The target is a DUF2007 domain-containing protein from Flavobacterium: MGLMKVFSGDEILAIALKTKLEEAGIETLMRNNNQSAIVLGTGGSIAVEIFIDESKYGKADPIITDFKMNL

The starting binder is a nanobody (VHH): QVQLQESGGGLVQAGGSLRLSCAASGYISSIDAMGWYRQAPGKEREFVAAIFRRGRTYYADSVKGRFTISRDNAKNTVYLQMNSLKPEDTAVYYCAALDIYSIGMRYWGQGTQVTVSS

Folding the sequences together gives this model.
């Protein structure tokens, strides 16, 4: 019903988080944010966003927190 | 800064194997994950595989079971073992390195061509 964004960052991180959420039975939607950084001593990256059903946030939150702490 | 150099690309028959290498140099202590992307003509660059500092690996569904990513820490080199190659695996393969915690950057290699003939 309602979608909420729970992650925005590098695609490699997003894929890892998506895998963990789906292993817990939480469906995810990944979206590419079509932005590029201008490269002048910084790396370009496209932020990948992950959305979930907001009714699943209580289950998802500890998983996301643990993911960020155990990379 | 981090520099990435790929090698191991080439022409191979369908069903064959290749091993790609990506050697990292420079400020390599900042790298939290390394991986591979590929880009076929007329298509967007797509994720293939990644390996994290702690050794966890992730794969795109299209290559799972056929490709294996690994790392040799002594050489600061990541490998992609590609088995059971198909013509649809034909692409330029790019090494990527990700600095999550230091300055938040992704680094790219220049790419190596893999061509799988039928």

Residues are numbered straight along each chain as shown, not by an antibody scheme. Everything here, structures and binding effects alike, was computed rather than measured.

The site on the target is mostly one face of a helix: Glu11, Ile12, Leu13, Ile15, Ala16, Thr19 and Lys20. Around it sit Asp10, Thr42, Gly44 and Ser45 from loops, plus Asn70 and Leu71 at the chain's end. So there is a greasy strip with charges at its edges.

In the starting model, the binder's Phe47, Ala50, Phe52 and Tyr58 covered the strip, and Tyr37 added a hydrogen bond to Glu11. From CDR3, Leu98 and Ile100 both met Leu13, while Arg106 formed a salt bridge with Asp10. One oddity stood out: the binder's Arg56 sat near the target's Lys20, positive facing positive.

## Variant 1: alanine in place of Tyr101

Tyr101, in CDR3, lay against the target's Leu71 and hydrogen-bonded to the backbone of Lys68. Alanine removes the ring and the hydroxyl together.

Alanine in place of Tyr101 was predicted to make binding no different, so the working design kept its tyrosine. Ala101 had no lasting contact with the target, and Arg54 of the binder also let go of Leu71. The likely reading is that these contacts at the chain's end contributed little.

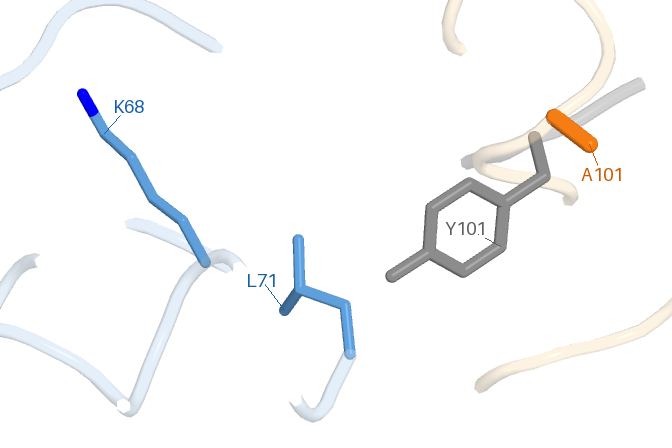
Close-up of alanine in place of Tyr101, with the old side chain gray, the new one orange, and the target's Lys68 and Leu71 blue. These views use one predicted model apiece and draw its polar contacts as dashes; only those that persist from model to model count as bonds in the text.

## Variant 2: valine in place of Ile100

Ile100, also in CDR3, touched Leu13 and Leu71 of the target. Valine is just as greasy but one carbon smaller.

In this binder, valine in place of Ile100 was predicted to boost binding, and it joined the working design. Val100 touched the same two leucines, and the binder's Leu98 now reached Ile12 as well, though Arg54 lost its hydrogen bond to the backbone of Leu71. Perhaps the smaller side chain let its neighbor settle better, but the contacts alone don't prove it.

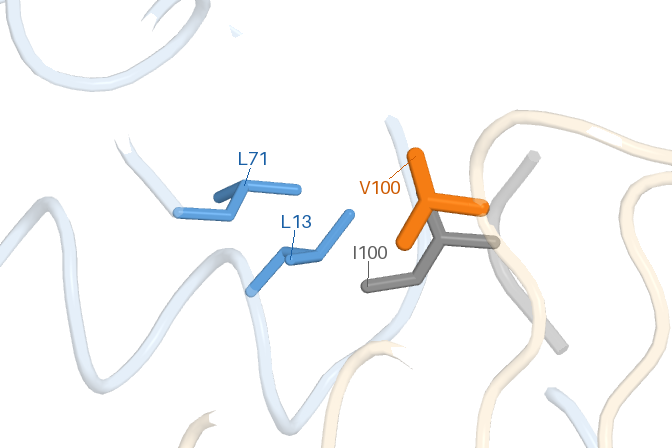
Close-up of valine in place of Ile100, with the target's Leu13 and Leu71 drawn.

## Variant 3: histidine in place of Val100

The same position again, with Val100 resting between Leu13 and Leu71. Histidine brings a polar ring.

The histidine variant was a drop: it was predicted to bind the target worse, and Val100 stayed. His100 held no steady contact, and the damage spread, with Leu98 losing Ile12 and Tyr101 losing both Lys68 and Leu71. A polar ring is probably a poor match for two leucines.

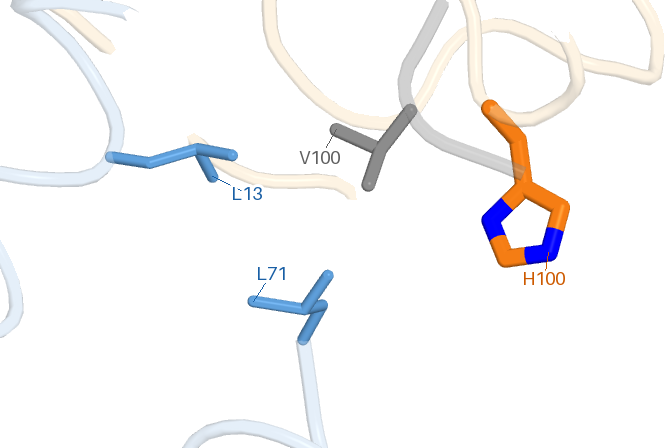
Close-up of histidine in place of Val100, with the target's Leu13 and Leu71 drawn.

## Variant 4: four mutations in CDR2 and CDR3

This one combined tryptophan in place of Phe52, lysine in place of Arg56, isoleucine in place of Val100 and threonine in place of Tyr101. Phe52 covered Ile12, Leu13, Ala16 and Leu71. Arg56 was still close to Lys20 but had a salt bridge with Glu23. Val100 and Tyr101 had the contacts already described.

Together, the four mutations were predicted to make binding much weaker, and none was carried forward. The model gave no trustworthy placement of this binder, so there are no new contacts to read and no way to single out a culprit.

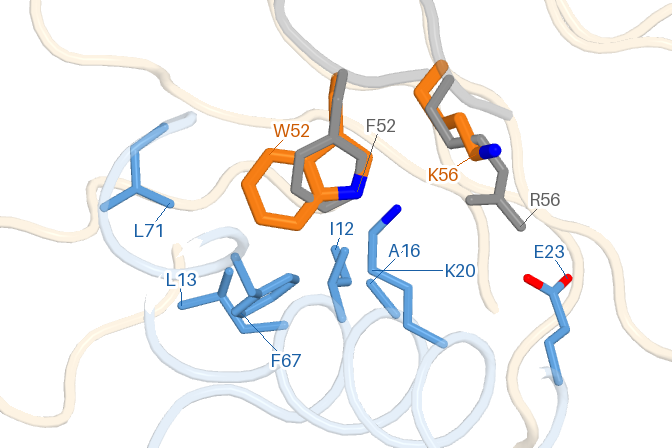
Close-up of tryptophan in place of Phe52 and lysine in place of Arg56, with the target's Ile12, Leu13, Ala16, Lys20, Glu23, Phe67 and Leu71 drawn.

## Variant 5: four mutations across all three loops

Here proline replaced Asp32, lysine replaced Arg53, phenylalanine replaced Arg54 and asparagine replaced Arg106. Asp32 and Arg53 had no steady contact with the target. Arg54 lay along Asn70 and Leu71. Arg106 had the salt bridge with Asp10, a hydrogen bond to Ser45 and contact with Ile12.

In this binder, the set was predicted to reduce binding by a wide margin, and the working design was unchanged. Again, no reliable pose came out. Asparagine has no charge to pair with Asp10, which may be part of it, but three other changes came along.

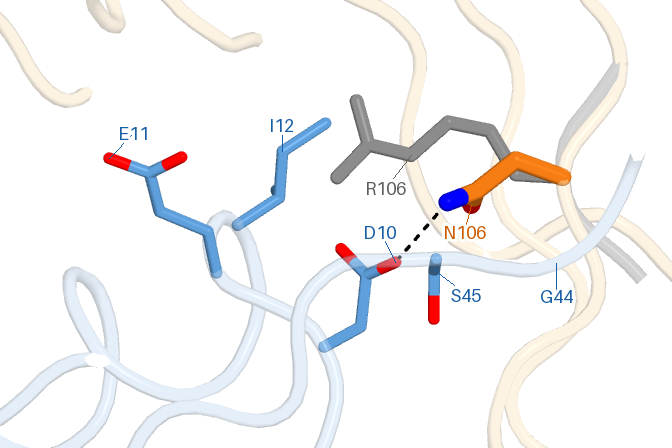
Close-up of asparagine in place of Arg106, with the target's Asp10, Glu11, Ile12, Gly44 and Ser45 drawn.

## Variant 6: four mutations, two in CDR2 and two in CDR3

The set was histidine in place of Ala50, isoleucine in place of Phe52, arginine in place of Tyr101 and glycine in place of Arg106. Ala50 touched Ile12, Phe52 covered the middle of the helix, Tyr101 reached the chain's end and Arg106 paired with Asp10.

The four-mutation variant was a drop: it was predicted to bind the target far worse, and the working design stood. The model couldn't place it convincingly. Glycine leaves nothing to answer Asp10, and isoleucine lacks phenylalanine's broad ring; either could matter, but the combination can't say which.

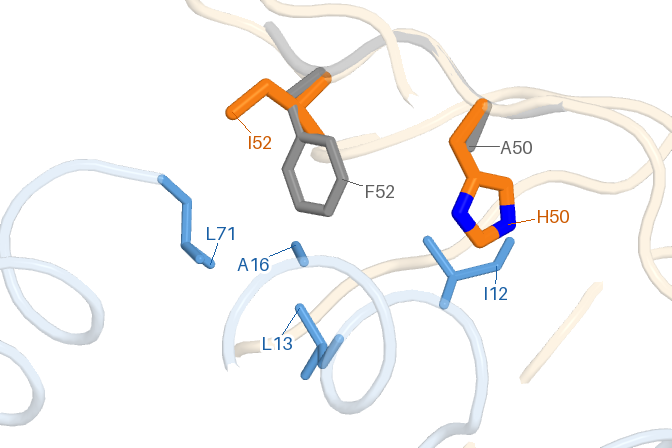
Close-up of isoleucine in place of Phe52 and histidine in place of Ala50, the variant laid onto the earlier design's pose, with the target's Ile12, Leu13, Ala16 and Leu71 drawn.

## Variant 7: four mutations in CDR2 and CDR3

This time aspartate replaced Arg54, asparagine replaced Val100, arginine replaced Tyr101 and serine replaced Arg106. The old residues touched, in order, Asn70 and Leu71; Leu13 and Leu71; Lys68 and Leu71; and Asp10, Ile12 and Ser45.

These mutations together were predicted to make binding much weaker, and all four were left out. No dependable pose emerged here either. The set put a polar side chain where Val100 met leucines and removed the charge facing Asp10, two plausible causes that remain tangled.

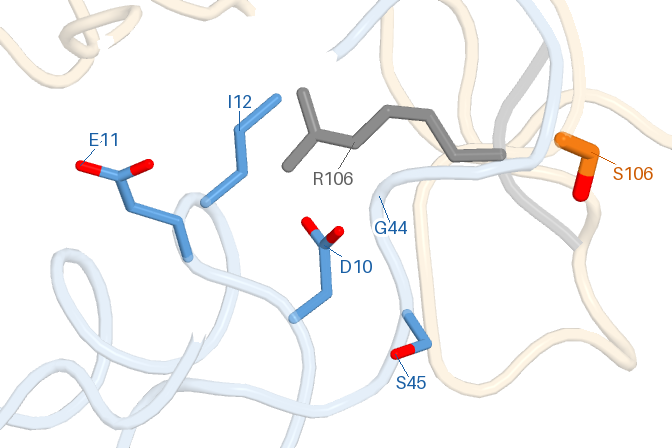
Close-up of serine in place of Arg106, with the target's Asp10, Glu11, Ile12, Gly44 and Ser45 drawn.

## Variant 8: threonine in place of Asp32

Asp32, in CDR1, had no steady contact with the target. Threonine is uncharged and carries a methyl group.

In this binder, threonine in place of Asp32 was predicted to boost binding, and it was carried forward. Thr32 now touched Leu71. In exchange, Arg54 let go of Leu71, Leu98 of Ile12, and Tyr101 of the Lys68 backbone. A charge near a greasy leucine is usually unwelcome, so losing it probably helped.

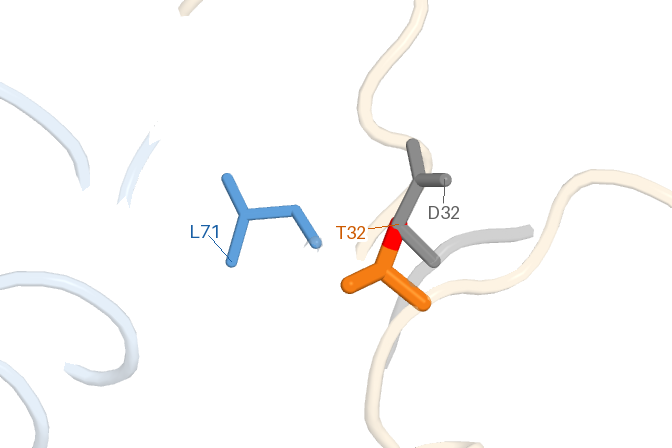
Close-up of threonine in place of Asp32, with the target's Leu71 drawn.

## Variant 9: four mutations in CDR2 and CDR3

The set was aspartate in place of Arg56, glycine in place of Ile103, asparagine in place of Gly104 and lysine in place of Arg106. Arg56 was caught between Lys20, which repels it, and Glu23, which attracts it. Ile103 touched nothing steadily, Gly104 only grazed Ser45, and Arg106 held Asp10 and touched Ile12.

The four-mutation variant was a keeper: it was predicted to bind the target better, and all four mutations entered the working design. Asp56 formed a salt bridge with Lys20, and Lys106 kept the one with Asp10. Gly103 and Asn104 made no steady contact. Swapping a like charge for an opposite one is the clearest candidate, though the set was never split up.

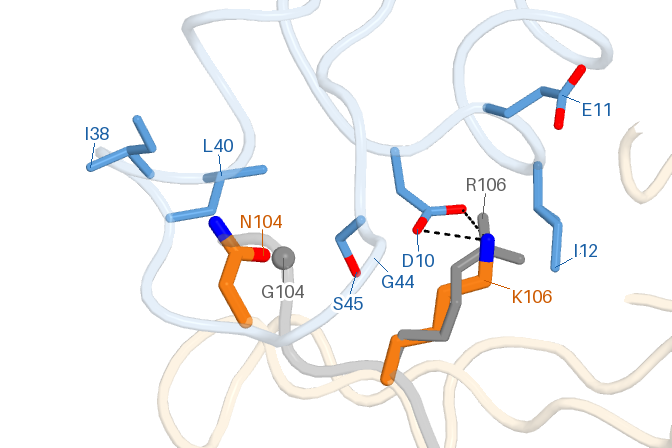
Close-up of lysine in place of Arg106 and asparagine in place of Gly104, with the target's Asp10, Glu11, Ile12, Ile38, Leu40, Gly44 and Ser45 drawn.

## Variant 10: serine in place of Arg54

By now Arg54, in CDR2, touched only Asn70. Serine is much shorter and uncharged.

Serine in place of Arg54 was predicted to make binding no different, so arginine stayed. Ser54 had no steady contact, which suggests that the arginine's hold on Asn70 was worth little.

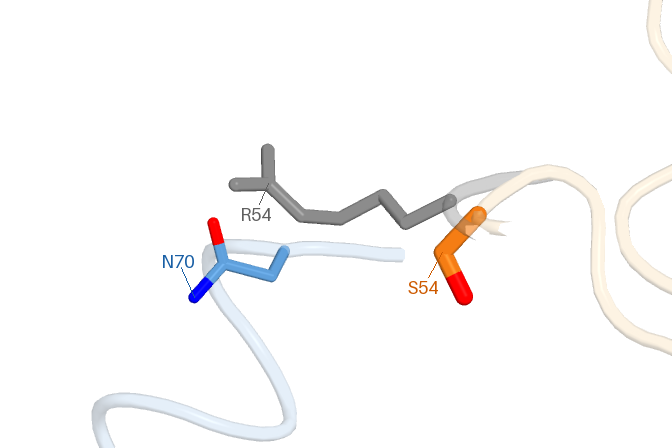
Close-up of serine in place of Arg54, with the target's Asn70 drawn.

## Variant 11: phenylalanine in place of Leu98

Leu98, in CDR3, sat against Asp10 and Leu13. Phenylalanine is also greasy, but larger and flat.

In this binder, phenylalanine in place of Leu98 was predicted to reduce binding, and leucine was retained. The whole pose moved: Phe98 kept Asp10 but lost Leu13, and so did Val100. The bigger ring probably didn't fit the space leucine had filled.

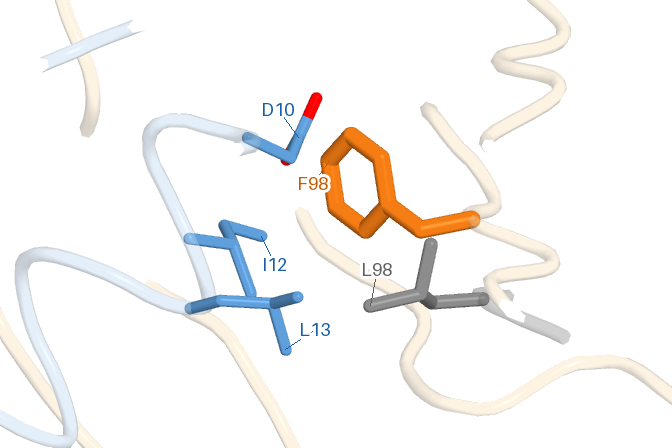
Close-up of phenylalanine in place of Leu98, with the target's Asp10, Ile12 and Leu13 drawn.

## Variant 12: isoleucine in place of Val100

This put the starting residue back at position 100 in the newer background, where Val100 touched Leu13 only.

The isoleucine variant was no gain and no loss in predicted binding, and valine stayed. Ile100 touched Leu71 instead of Leu13, while Tyr101 came away from Leu71. One greasy contact seems to have been traded for another.

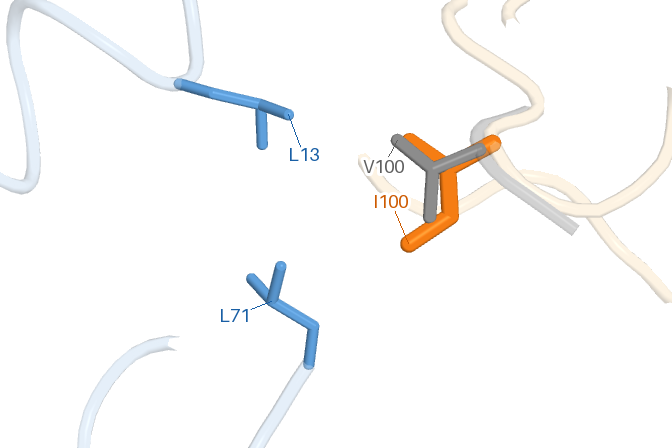
Close-up of isoleucine in place of Val100, with the target's Leu13 and Leu71 drawn.

## Variant 13: methionine in place of Tyr101

Tyr101 now lay against Leu71 and hydrogen-bonded to its backbone. Methionine is greasy and flexible, without the hydroxyl.

Methionine in place of Tyr101 was predicted to make binding no different, and the working design kept tyrosine. Met101 found no steady contact, much as alanine had, so this spot again looks undemanding.

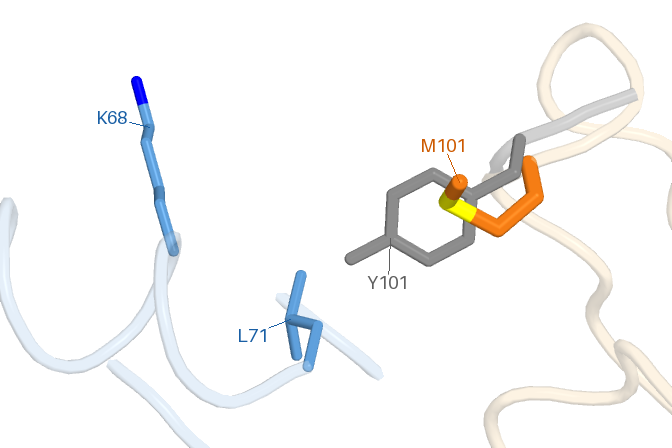
Close-up of methionine in place of Tyr101, with the target's Lys68 and Leu71 drawn.

## Variant 14: isoleucine in place of Ala50

Ala50, in CDR2, made only light contact with Ile12. Isoleucine offers much more greasy surface.

In this binder, isoleucine in place of Ala50 was predicted to reduce binding severely, and alanine stayed. Yet Ile50 touched Ile12 more fully, and Leu98 reached Ile12 too. The contacts don't explain the result; crowding from the extra bulk is a reasonable guess.

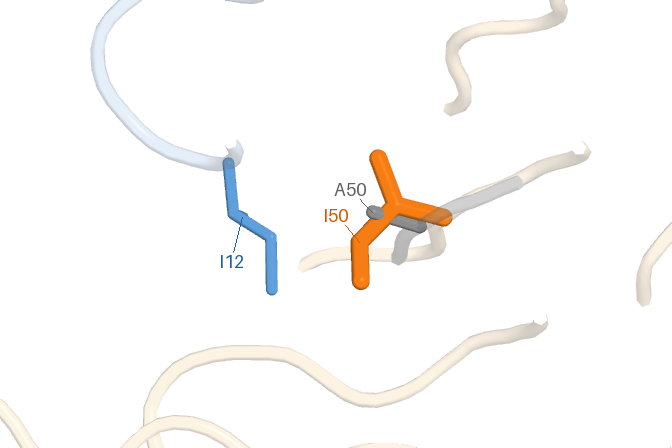
Close-up of isoleucine in place of Ala50, with the target's Ile12 drawn.

## Variant 15: four mutations across all three loops

Aspartate replaced Thr32, glycine replaced Asp56, isoleucine replaced Val100 and arginine replaced Lys106. The old residues touched Leu71, Lys20, Leu13 and Asp10 in turn, with salt bridges from Asp56 and Lys106.

The four-mutation variant was a drop: it was predicted to bind the target far worse, and none of it was kept. The pose shifted. Asp32 and Gly56 had no steady contact, and Tyr101 lost Leu71. Ile100 touched both leucines, and Arg106 kept the salt bridge while its backbone hydrogen-bonded to that of Gly44. The lost Lys20 salt bridge may have hurt, but the set doesn't isolate it.

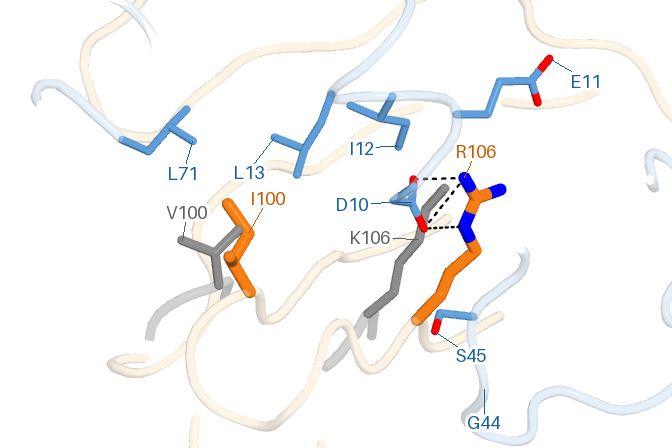
Close-up of arginine in place of Lys106 and isoleucine in place of Val100, with the target's Asp10, Glu11, Ile12, Leu13, Gly44, Ser45 and Leu71 drawn.

## Variant 16: glutamine in place of Tyr101

Tyr101 still had its contact with Leu71 and the hydrogen bond to that residue's backbone. Glutamine is polar and has no ring.

Glutamine in place of Tyr101 was predicted to make binding no different, so tyrosine stayed. Gln101 only brushed Leu71, another sign that little rides on this side chain.

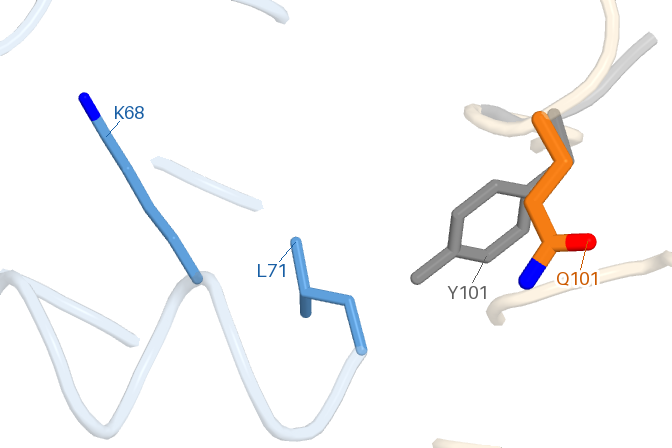
Close-up of glutamine in place of Tyr101, with the target's Lys68 and Leu71 drawn.

## Where it ended up

The best design overall was the working design as it stood after variant 9: QVQLQESGGGLVQAGGSLRLSCAASGYISSITAMGWYRQAPGKEREFVAAIFRRGDTYYADSVKGRFTISRDNAKNTVYLQMNSLKPEDTAVYYCAALDVYSGNMKYWGQGTQVTVSS

It differs from the start by Thr32, Asp56, Val100, Gly103, Asn104 and Lys106. Its predicted binding is far stronger than the starting design's, and its interface was modelled with confidence.

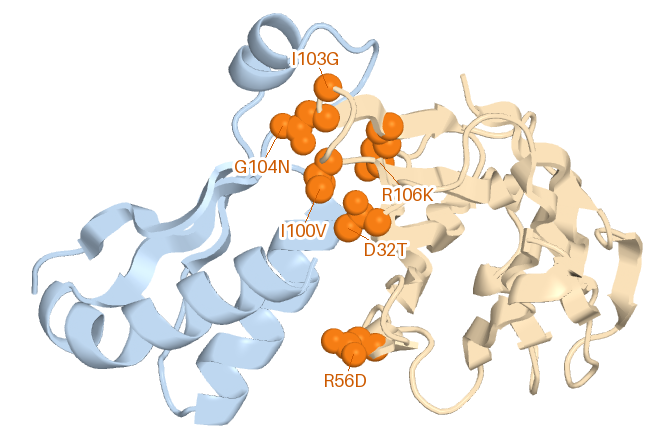
The whole final complex, with the target pale blue, the binder pale orange, and the side chains that differ from the start as orange spheres.

## What this target wants from a binder

The predictions favor a greasy center with matched charges at the edges. Phe47, Phe52 and Tyr58 cover the helix around Ile12, Ile15, Ala16 and Thr19, with Tyr37 bonded to Glu11. Phe52 was replaced only within sets that failed, so keeping an aromatic ring there is sensible but not proven.

Position 98 favors leucine over the larger phenylalanine. Position 100 wants a modest greasy side chain: valine beat isoleucine at first and matched it later, while histidine did worse. Position 50 should stay small, since isoleucine alone was predicted to be very costly despite touching more of Ile12.

At the edges, a negative residue at position 56 suits Lys20, and a positive one at 106 suits Asp10. Both ideas fit the contacts, but both rest on grouped mutations. At position 32, threonine beside Leu71 was favored over aspartate.

Positions 54 and 101 look forgiving of single changes: serine was tolerated at the first, and alanine, methionine and glutamine at the second. The things to avoid are a polar ring against the leucines, extra bulk where the fit is tight, and like charges facing each other.